The starting design is a nanobody (VHH) of 122 residues that rests all three CDR loops on its target, the plasmid replication, integration and excision activator from Actinomycetes. All structures and binding effects described here are computed rather than measured.

Target sequence: MPSYAIDSKRQPMTATGIVEPVFEWEETPDGRRRPSETQARNEATGMPLWQVEVLYTQVVFGRRSTATAMVTVDAEEEPKPRDLSPIGFVALRAEVRVNKAGGITEYWNAESVLLPSSSSKPAGAGNPNDKAAA

Starting nanobody: QVQLVESGGGVVQAGGSLRLSCAASGSGVDIHIMAWYRQAPGNVRRLVAAITLKSGDTNYEDSVRGRFTISRDNAENTVSLQMNSLKPEDTAIYYCNVLARYPGAPGSFQSWGQGTQVTVSS

Predicted structure:
């Protein structure tokens, strides 16, 4: 399955505020599959998996539209992005699959979230106006 | 399923105002974000303004910041877009959008209104 690295700085994303644990799947006695009560973990890091919902701009045939995605990350604690605020990711990747209907399904993952840090002060030591905007 | 009822579009002269309204209804769903998008002739549909229903946090496209105000009605799953100081460039079909979830389901789904035309004449 092809997987592509995405430059998170060139793909702006907005957190919706929804974050959910990813659960392991289990097989019922009748052969069906369902989510269990056990949160899945990254095999390499041992950390719990979470899905973080984002909005982003998608360009298809030169046309821009808004799309949603769930980005899977592992983290010791549930990520807590602010609603409708910018969010970034370390080592963001998208896995692309063609579904049975011939459409595209994208699975997004990253090593971790990057939340905006609060700035307690302007950068005043060198240039107090370096943040002057619009 | 979420049903959206939009109203308030029309024709107005430049510098005028319009107020769009969108009421969302749906049994067994949690609606957490409501938004307005617009699509001008020959262009893609773009976000204009969004609001979270729980916290009231907002996001605006830069070109409308200070002129448009999105607000929510706490009782009715209704959002409004007050559009002041309208310009011909604001001419577009305006679409109401929701992000909603069924309890226990993975992820949100989008629902869209039918669109309402806003035309700003010079």
């Amino acid at each position: 399955m092809p997987s592509y690295a995405i430059d998170s700085k060139r793909q702006p994303m907005t957190a919706t505020g929804i974050v959910e644990p990813v659960f392991e799947w289990e097989e019922t006695p009748d052969g069906r599959r369902r989510p269990s009560e056990t949160q899945a973990r990254n095999e390499a890091t041992g950390m719990p998996l979470w899905q973080v919902e984002v909005l982003y701009t998608q360009v298809v045939f030169g046309r821009r539209s808004t799309a949603t995605a769930m980005v899977t990350v592992d983290a010791e604690e549930e990520p807590k992005p602010r609603d409708l605020s910018p969010i970034g990711f370390v080592a963001l990747r998208a896995e692309v699959r063609v579904n049975k209907a011939g459409g595209i399904t994208e699975y997004w993952n990253a090593e971790s979230v990057l939340l905006p840090s609060s700035s307690s002060k302007p950068a005043g030591a060198g240039n107090p106006n370096d943040k002057a905007a619009a | 399923q979420v049903q959206l009822v939009e109203s308030g579009g029309g024709v107005v002269q430049a510098g005028g105002s319009l107020r769009l309204s969108c009421a969302a209804s749906g049994s067994g769903v949690d609606i957490h974000i409501m938004a307005w998008y617009r699509q001008a002739p020959g262009n893609v549909r773009r976000l204009v303004a969004a609001i979270t229903l729980k916290s009231g946090d907002t996001n605006y496209e830069d070109s409308v910041r200070g002129r448009f105000t999105i607000s929510r009605d706490n009782a009715e799953n209704t959002v409004s877009l007050q559009m002041n100081s309208l310009k011909p460039e604001d001419t577009a079909i305006y679409y109401c959008n929701v992000l909603a979830r069924y309890p226990g389901a993975p992820g949100s789904f989008q629902s869209w209104g039918q669109g309402t035309q806003v035309t700003v004449s010079s």

Numbering is sequential along each chain, not by an antibody scheme. In CDR1, His32 lies against target Ile18 and Ile33 against target Thr16. In CDR2, Ala50 and Thr52 meet the target loop bearing Asp83 and Leu84, with binder Asp57 near that aspartate. In CDR3, Leu99 covers target Thr16, Leu55 and Thr68, Arg101 forms a salt bridge with target Glu20, Ser108 hydrogen bonds to target Glu53, and Gln110 touches target Thr68.

Each candidate is made from, and compared with, the best design so far, called the template.

## Candidate 1: positions 52 and 107

With Thr52Ile and Gly107Ala, the nanobody is predicted to bind far worse. Thr52 sits against target Asp83 and Leu84, while Gly107 only grazes target Glu53 and Met70. Losing a hydroxyl beside an aspartate may be costly, as may restricting a flexible glycine, but these effects cannot be separated and the new pose is uncertain.

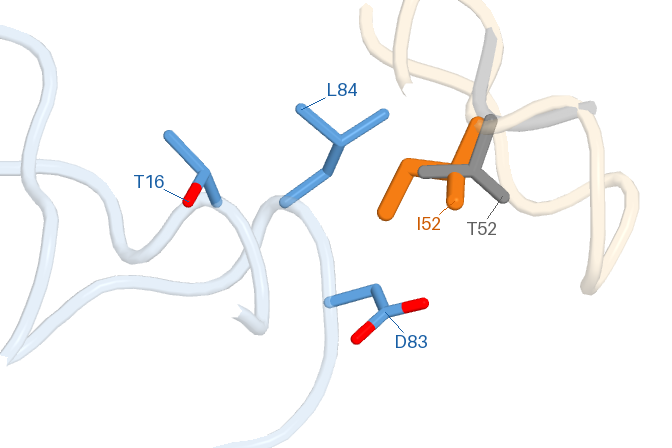
Thr52Ile is overlaid on the template's pose near target Thr16, Asp83 and Leu84, with the old side chain gray, the new one orange and target residues blue. Here and below, any dashes link polar atoms that lie close in one sampled model; the discussion ignores those that don't recur across predictions.

## Candidate 2: positions 58 and 101

Thr58Asn with Arg101Lys leaves predicted binding about the same. Either residue at 58 merely brushes target Leu84, and lysine preserves the salt bridge to target Glu20, suggesting that either positive side chain can serve. The template is unchanged.

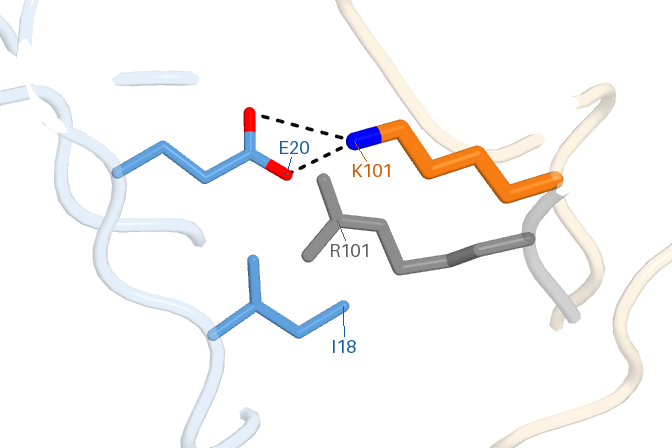
Arg101Lys is shown with target Ile18 and Glu20.

## Candidate 3: position 101

The Arg101Phe mutant is expected to be a much weaker binder. It cannot be placed reliably on the target. A likely reason is that an uncharged ring has no way to replace arginine's pairing with target Glu20.

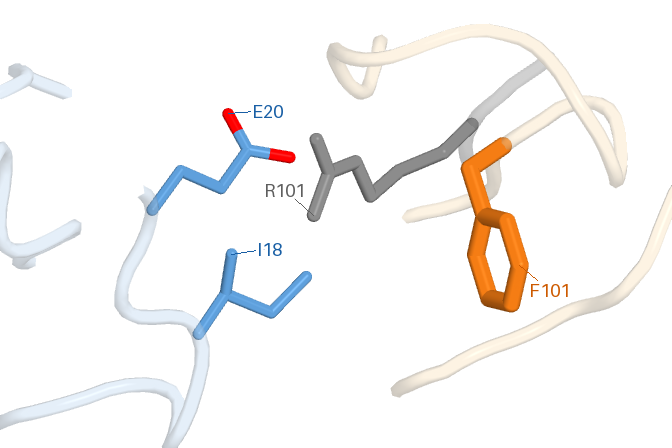
Arg101Phe is overlaid on the template's pose beside target Ile18 and Glu20.

## Candidate 4: positions 33, 99 and 101

Combining Ile33Val, Leu99Phe and Arg101Glu gives far worse predicted binding. The first two reshape side chains that lie on target Thr16, and the third puts a negative charge where arginine meets target Glu20. Repulsion is plausible, though no dependable pose emerges and any of the three could contribute.

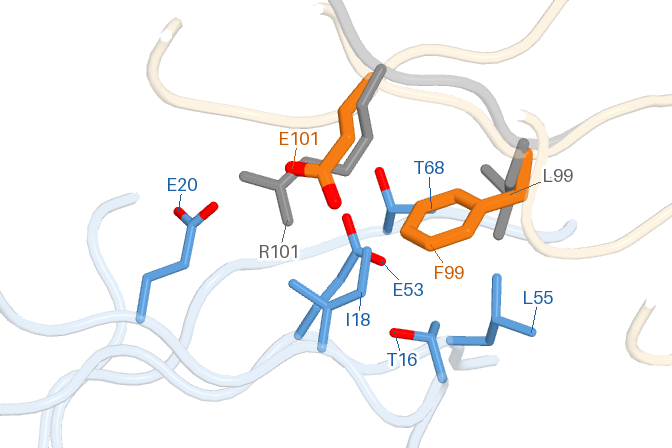
Leu99Phe and Arg101Glu are laid onto the template's pose among target Thr16, Glu20, Leu55 and Thr68.

## Candidate 5: position 110

Gln110Asp is expected to make a weaker binder. Glutamine rests against target Thr68, and the shorter, charged aspartate may fill that space less well. Its own contacts are uncertain.

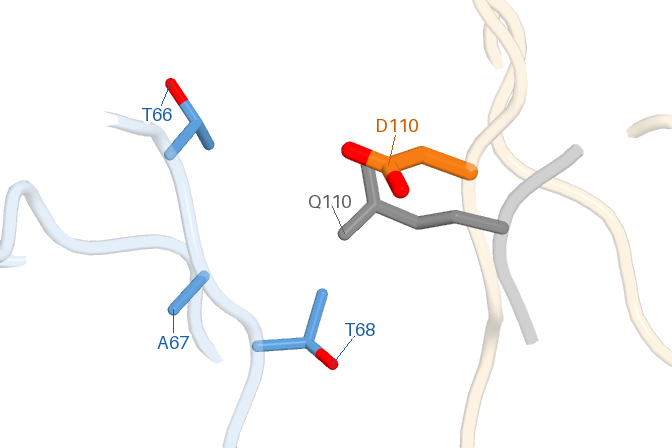
Gln110Asp appears with target Thr66, Ala67 and Thr68.

## Candidate 6: position 32

The His32Arg candidate is predicted to bind worse. Histidine offers target Ile18 a compact ring, whereas arginine is long, flexible and charged. With no trustworthy placement for the mutant, the contacts do not explain the loss.

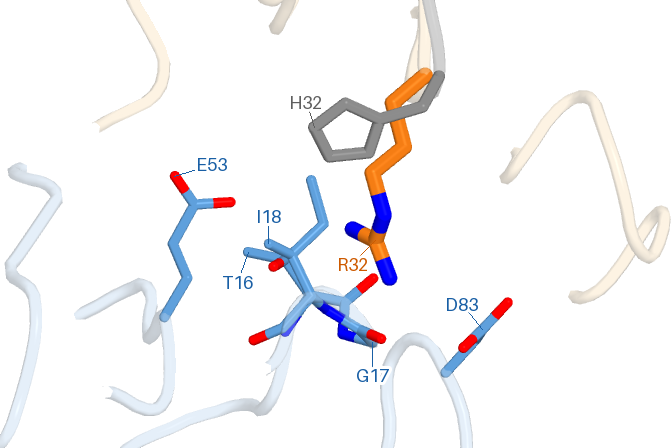
His32Arg is overlaid on the template's pose near target Ile18, Glu53 and Asp83.

## Candidate 7: position 52

A much weaker binder is expected from Thr52Trp. Its pose is unresolved, but the bulky indole may not fit where threonine meets target Asp83 and Leu84. Together with the isoleucine candidate, this hints at a site suited to something small and polar.

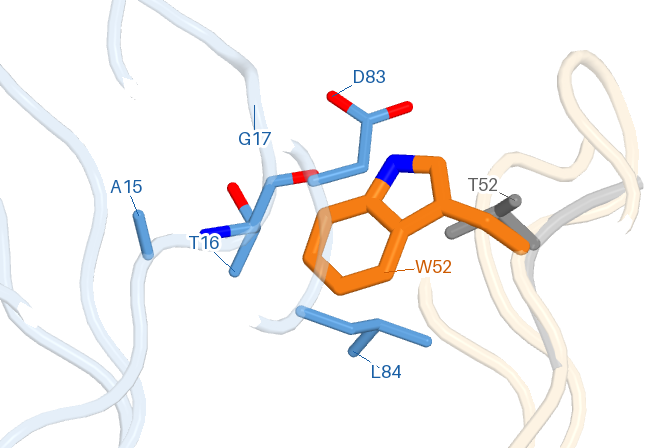
Thr52Trp is laid onto the template's pose beside target Thr16, Asp83 and Leu84.

## Candidate 8: position 101

Arg101Tyr is predicted to worsen binding. The drop is smaller than with phenylalanine, perhaps because a hydroxyl could offer target Glu20 a hydrogen bond in place of the salt bridge. The structure is too uncertain to confirm this.

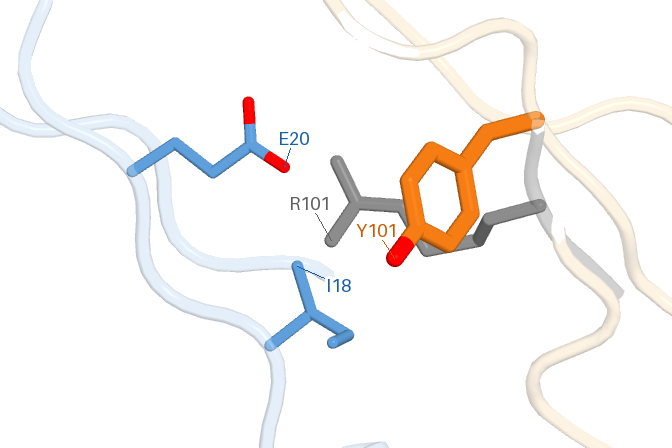
Arg101Tyr is shown beside target Ile18 and Glu20.

## Candidate 9: position 101

With Arg101Leu, predicted binding is far worse. Leucine cannot pair with target Glu20, and no clear binding mode emerges. Only lysine has matched arginine here, which points to positive charge as the useful property.

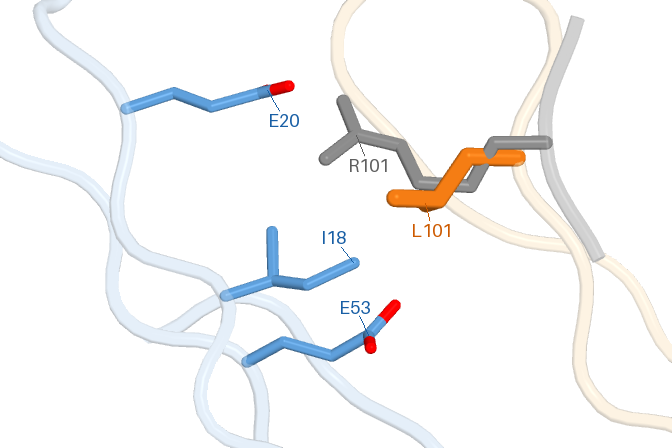
Arg101Leu is overlaid on the template's pose near target Ile18, Glu20 and Glu53.

## Candidate 10: position 57

The Asp57Asn mutant is expected to be a much stronger binder. Asp57 holds a negative charge close to target Asp83. Asparagine is nearly the same size but neutral, and its amide can donate hydrogen bonds. It now nestles against target Arg82 and Asp83 and hydrogen bonds to both. The pose shifts, and binder Thr52 also gains a hydrogen bond to target Asp83.

The gain probably comes from exchanging repulsion for complementary polar contacts. This candidate becomes the template.

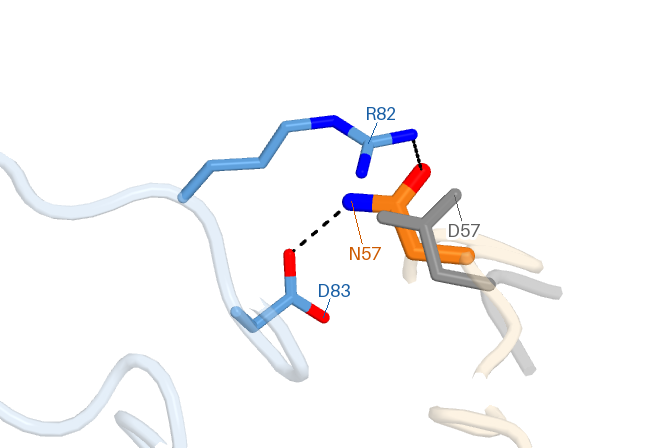
Asp57Asn is shown with target Arg82 and Asp83.

## Candidate 11: positions 32 and 55

Adding His32Asp and Ser55Tyr makes predicted binding far worse. In the template, His32 touches target Ile18 and Ser55 hydrogen bonds to target Asp83. Aspartate may be a poor neighbor for isoleucine, and tyrosine may be too long to keep serine's bond. Neither is tested alone, and the new contacts are unclear.

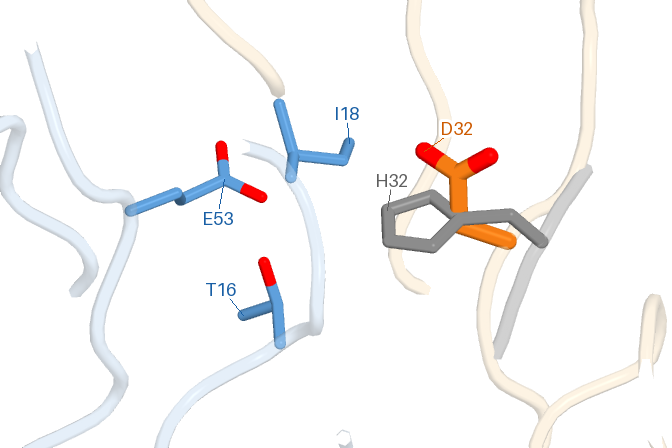
His32Asp is laid onto the template's pose near target Thr16, Ile18 and Glu53.

## Candidate 12: position 32

His32Arg, now on the Asn57 template, is again predicted to bind worse. Arginine keeps the contact with target Ile18 and adds a hydrogen bond to the backbone of target Thr16 and a salt bridge to target Glu53. These attractive-looking contacts do not account for the result.

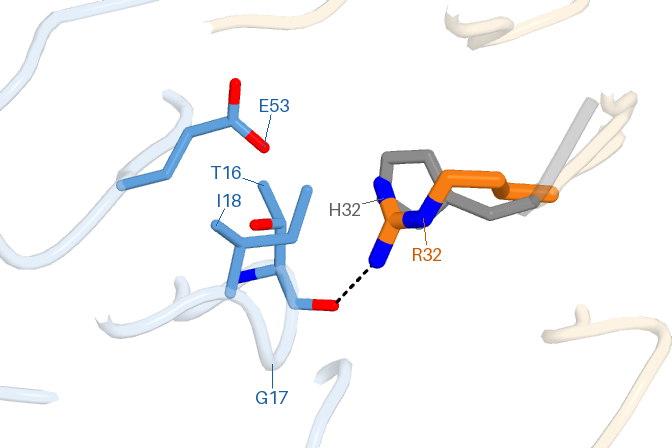
His32Arg appears with target Thr16, Gly17, Ile18 and Glu53.

## Candidate 13: positions 33 and 101

Ile33Gln with Arg101Ser is expected to yield a far weaker binder. Ile33 lies against target Thr16 and Leu84, while Arg101 leans on target Ile18 and pairs with target Glu20. The mutations plausibly sacrifice both nonpolar packing and charge pairing, although the mutant has no reliable pose.

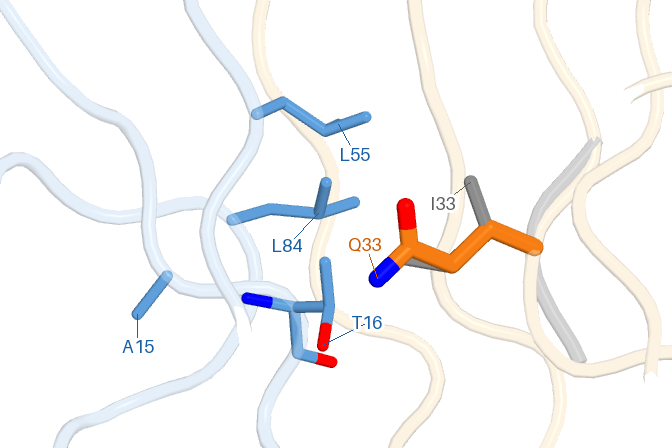
Ile33Gln is overlaid on the template's pose among target Ala15, Thr16, Leu55 and Leu84.

## Candidate 14: positions 32, 99 and 108

The combination of His32Arg, Leu99Arg and Ser108Tyr is predicted to bind better. All three new side chains touch target Ile18 in a shifted pose. Arg32 forms a salt bridge with target Asp83 and a hydrogen bond to the backbone of target Gly17. Where Leu99 offers only packing against target Thr16 and Leu55, Arg99 pairs with target Glu53 and hydrogen bonds to target Thr68. Tyr108 gives up serine's bonds to target Glu53 for a backbone hydrogen bond with target Glu20.

In the binder's framework, Val44 moves from target Arg64 to Ser65, and Arg46 meets both. Meanwhile, Ile33 loses contact with target Leu84, and Thr52 loses its hydrogen bond to target Asp83.

Since His32Arg alone is unfavorable, its partners probably change its setting, perhaps with Arg99 taking target Glu53 and leaving Arg32 to reach target Asp83. All three mutations pass into the template, with credit going to the set.

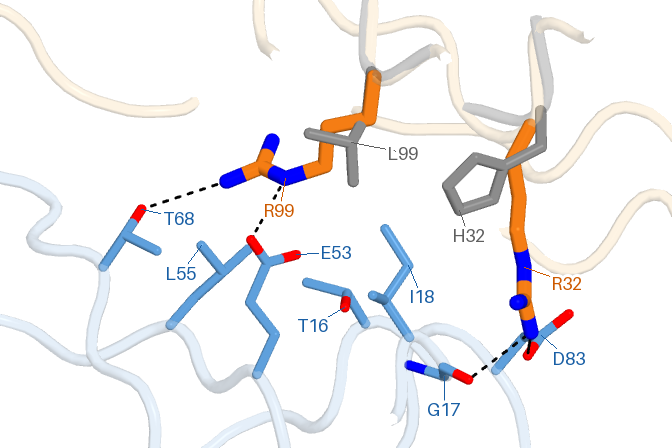
Leu99Arg and His32Arg are shown near target Gly17, Ile18, Glu53, Thr68 and Asp83, with the old binder laid onto the new pose.

## Candidate 15: positions 32, 52 and 108

A much weaker binder is expected from Arg32Tyr, Thr52Asp and Tyr108Val together. Target Asp83 loses its arginine partner and would face a negative charge at binder position 52, while valine offers target Ile18 less surface than tyrosine. Each could hurt, but the resulting arrangement is uncertain.

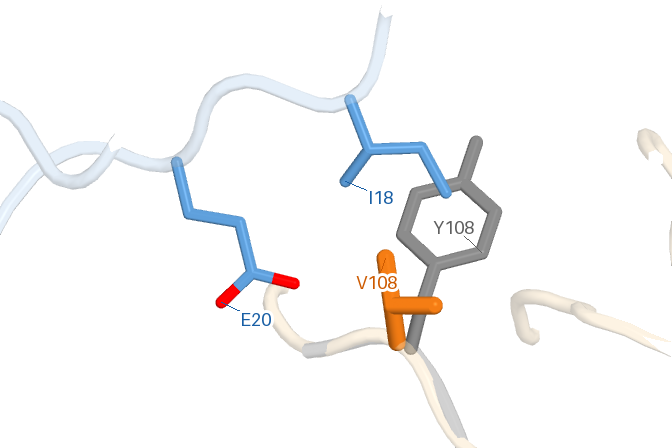
Tyr108Val appears beside target Ile18 and Glu20.

## Candidate 16: positions 55, 59 and 107

The candidate carrying Ser55Asn, Asn59Ser and Gly107Asp is predicted to bind far worse. The original residues only skim the target, and the mutant cannot be placed securely, so contacts explain little. One possibility is that Asp107 repels nearby target Glu20 or strains CDR3.

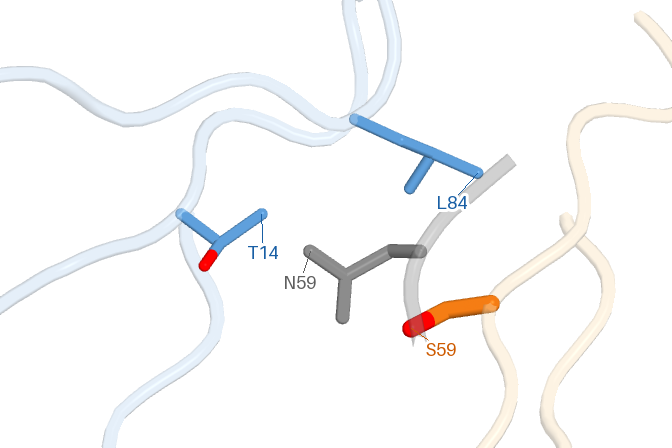
Asn59Ser is shown with target Thr14 and Leu84.

## Candidate 17: positions 57 and 110

Predicted binding is much worse with Asn57Arg and Gln110Tyr. Asn57 hydrogen bonds to the backbone of target Asp83, whereas Gln110 now hardly reaches target Thr68. Arginine's charge seems suitable, but its length may spoil that bond. The pose is unclear, and tyrosine may share responsibility.

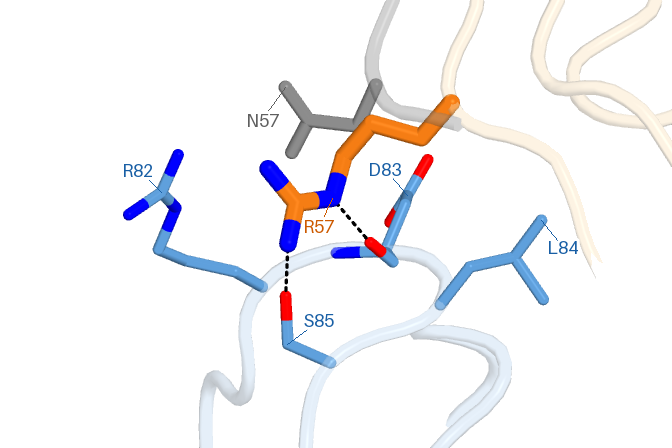
Asn57Arg appears with target Arg82, Asp83, Leu84 and Ser85.

## Candidate 18: positions 52 and 55

Thr52Ser with Ser55Asp is expected to give a stronger binder. Ser52 keeps threonine's contact with target Asp83 and adds a hydrogen bond to it. Position 55, previously just grazing that residue, now forms a salt bridge with target Arg82. Binder Ile33, Val44 and Asn57 also gain packing against target Leu84, Arg63 and Arg82, respectively. Together these gains seem to outweigh bringing Asp55 near the like charge of target Asp83, and both mutations are kept.

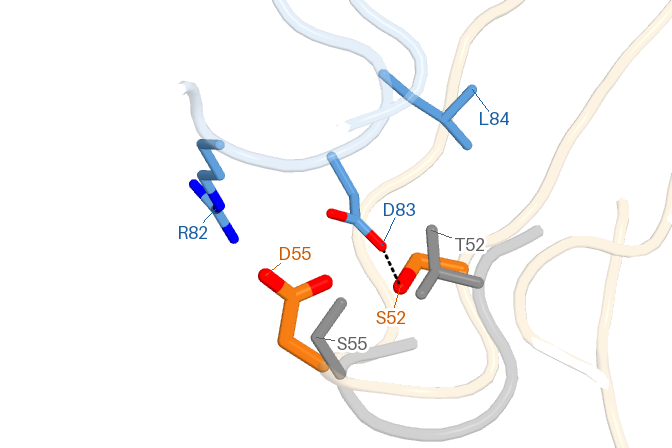
Thr52Ser and Ser55Asp are shown with target Arg82, Asp83 and Leu84.

## The resulting design

Candidate 18 is the best overall and is predicted to bind far better than the start. It carries His32Arg, Thr52Ser, Ser55Asp, Asp57Asn, Leu99Arg and Ser108Tyr, and its interface is modelled with confidence.

Final nanobody: QVQLVESGGGVVQAGGSLRLSCAASGSGVDIRIMAWYRQAPGNVRRLVAAISLKDGNTNYEDSVRGRFTISRDNAENTVSLQMNSLKPEDTAIYYCNVRARYPGAPGYFQSWGQGTQVTVSS

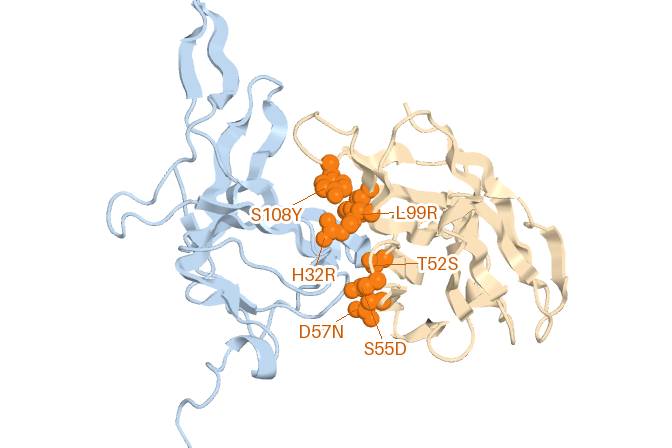
The whole final complex shows the target in pale blue and the binder in pale orange, with side chains that differ from the start as orange spheres.

## What this target wants

At the target's Arg82 to Leu84 loop, the predictions favor compact polar side chains in CDR2. The clearest preference is neutral asparagine over aspartate at binder position 57. Ser52 and Asp55 help as a pair, while candidates with bulky residues at 52, 55 or 57 fare poorly.

Around target Ile18, they favor Arg32, Arg99 and Tyr108 as a set, combining packing with salt bridges to target Asp83 and Glu53. Binder Ile33 and Ala50 supply nonpolar contact with target Leu84. Framework residues 37 and 43 to 47 line the target strand from Arg63 to Thr66, though no mutation tests them. In the starting pose, position 101 does best with arginine or lysine opposite target Glu20, although Arg101 is not among the final design's main contacts.

The predictions argue against crowding CDR2, removing positive charges that pair with target acids, and placing an acid beside target Asp83 or Glu20 without a compensating partner. Arginine at 32 is favored only alongside the accompanying CDR3 mutations.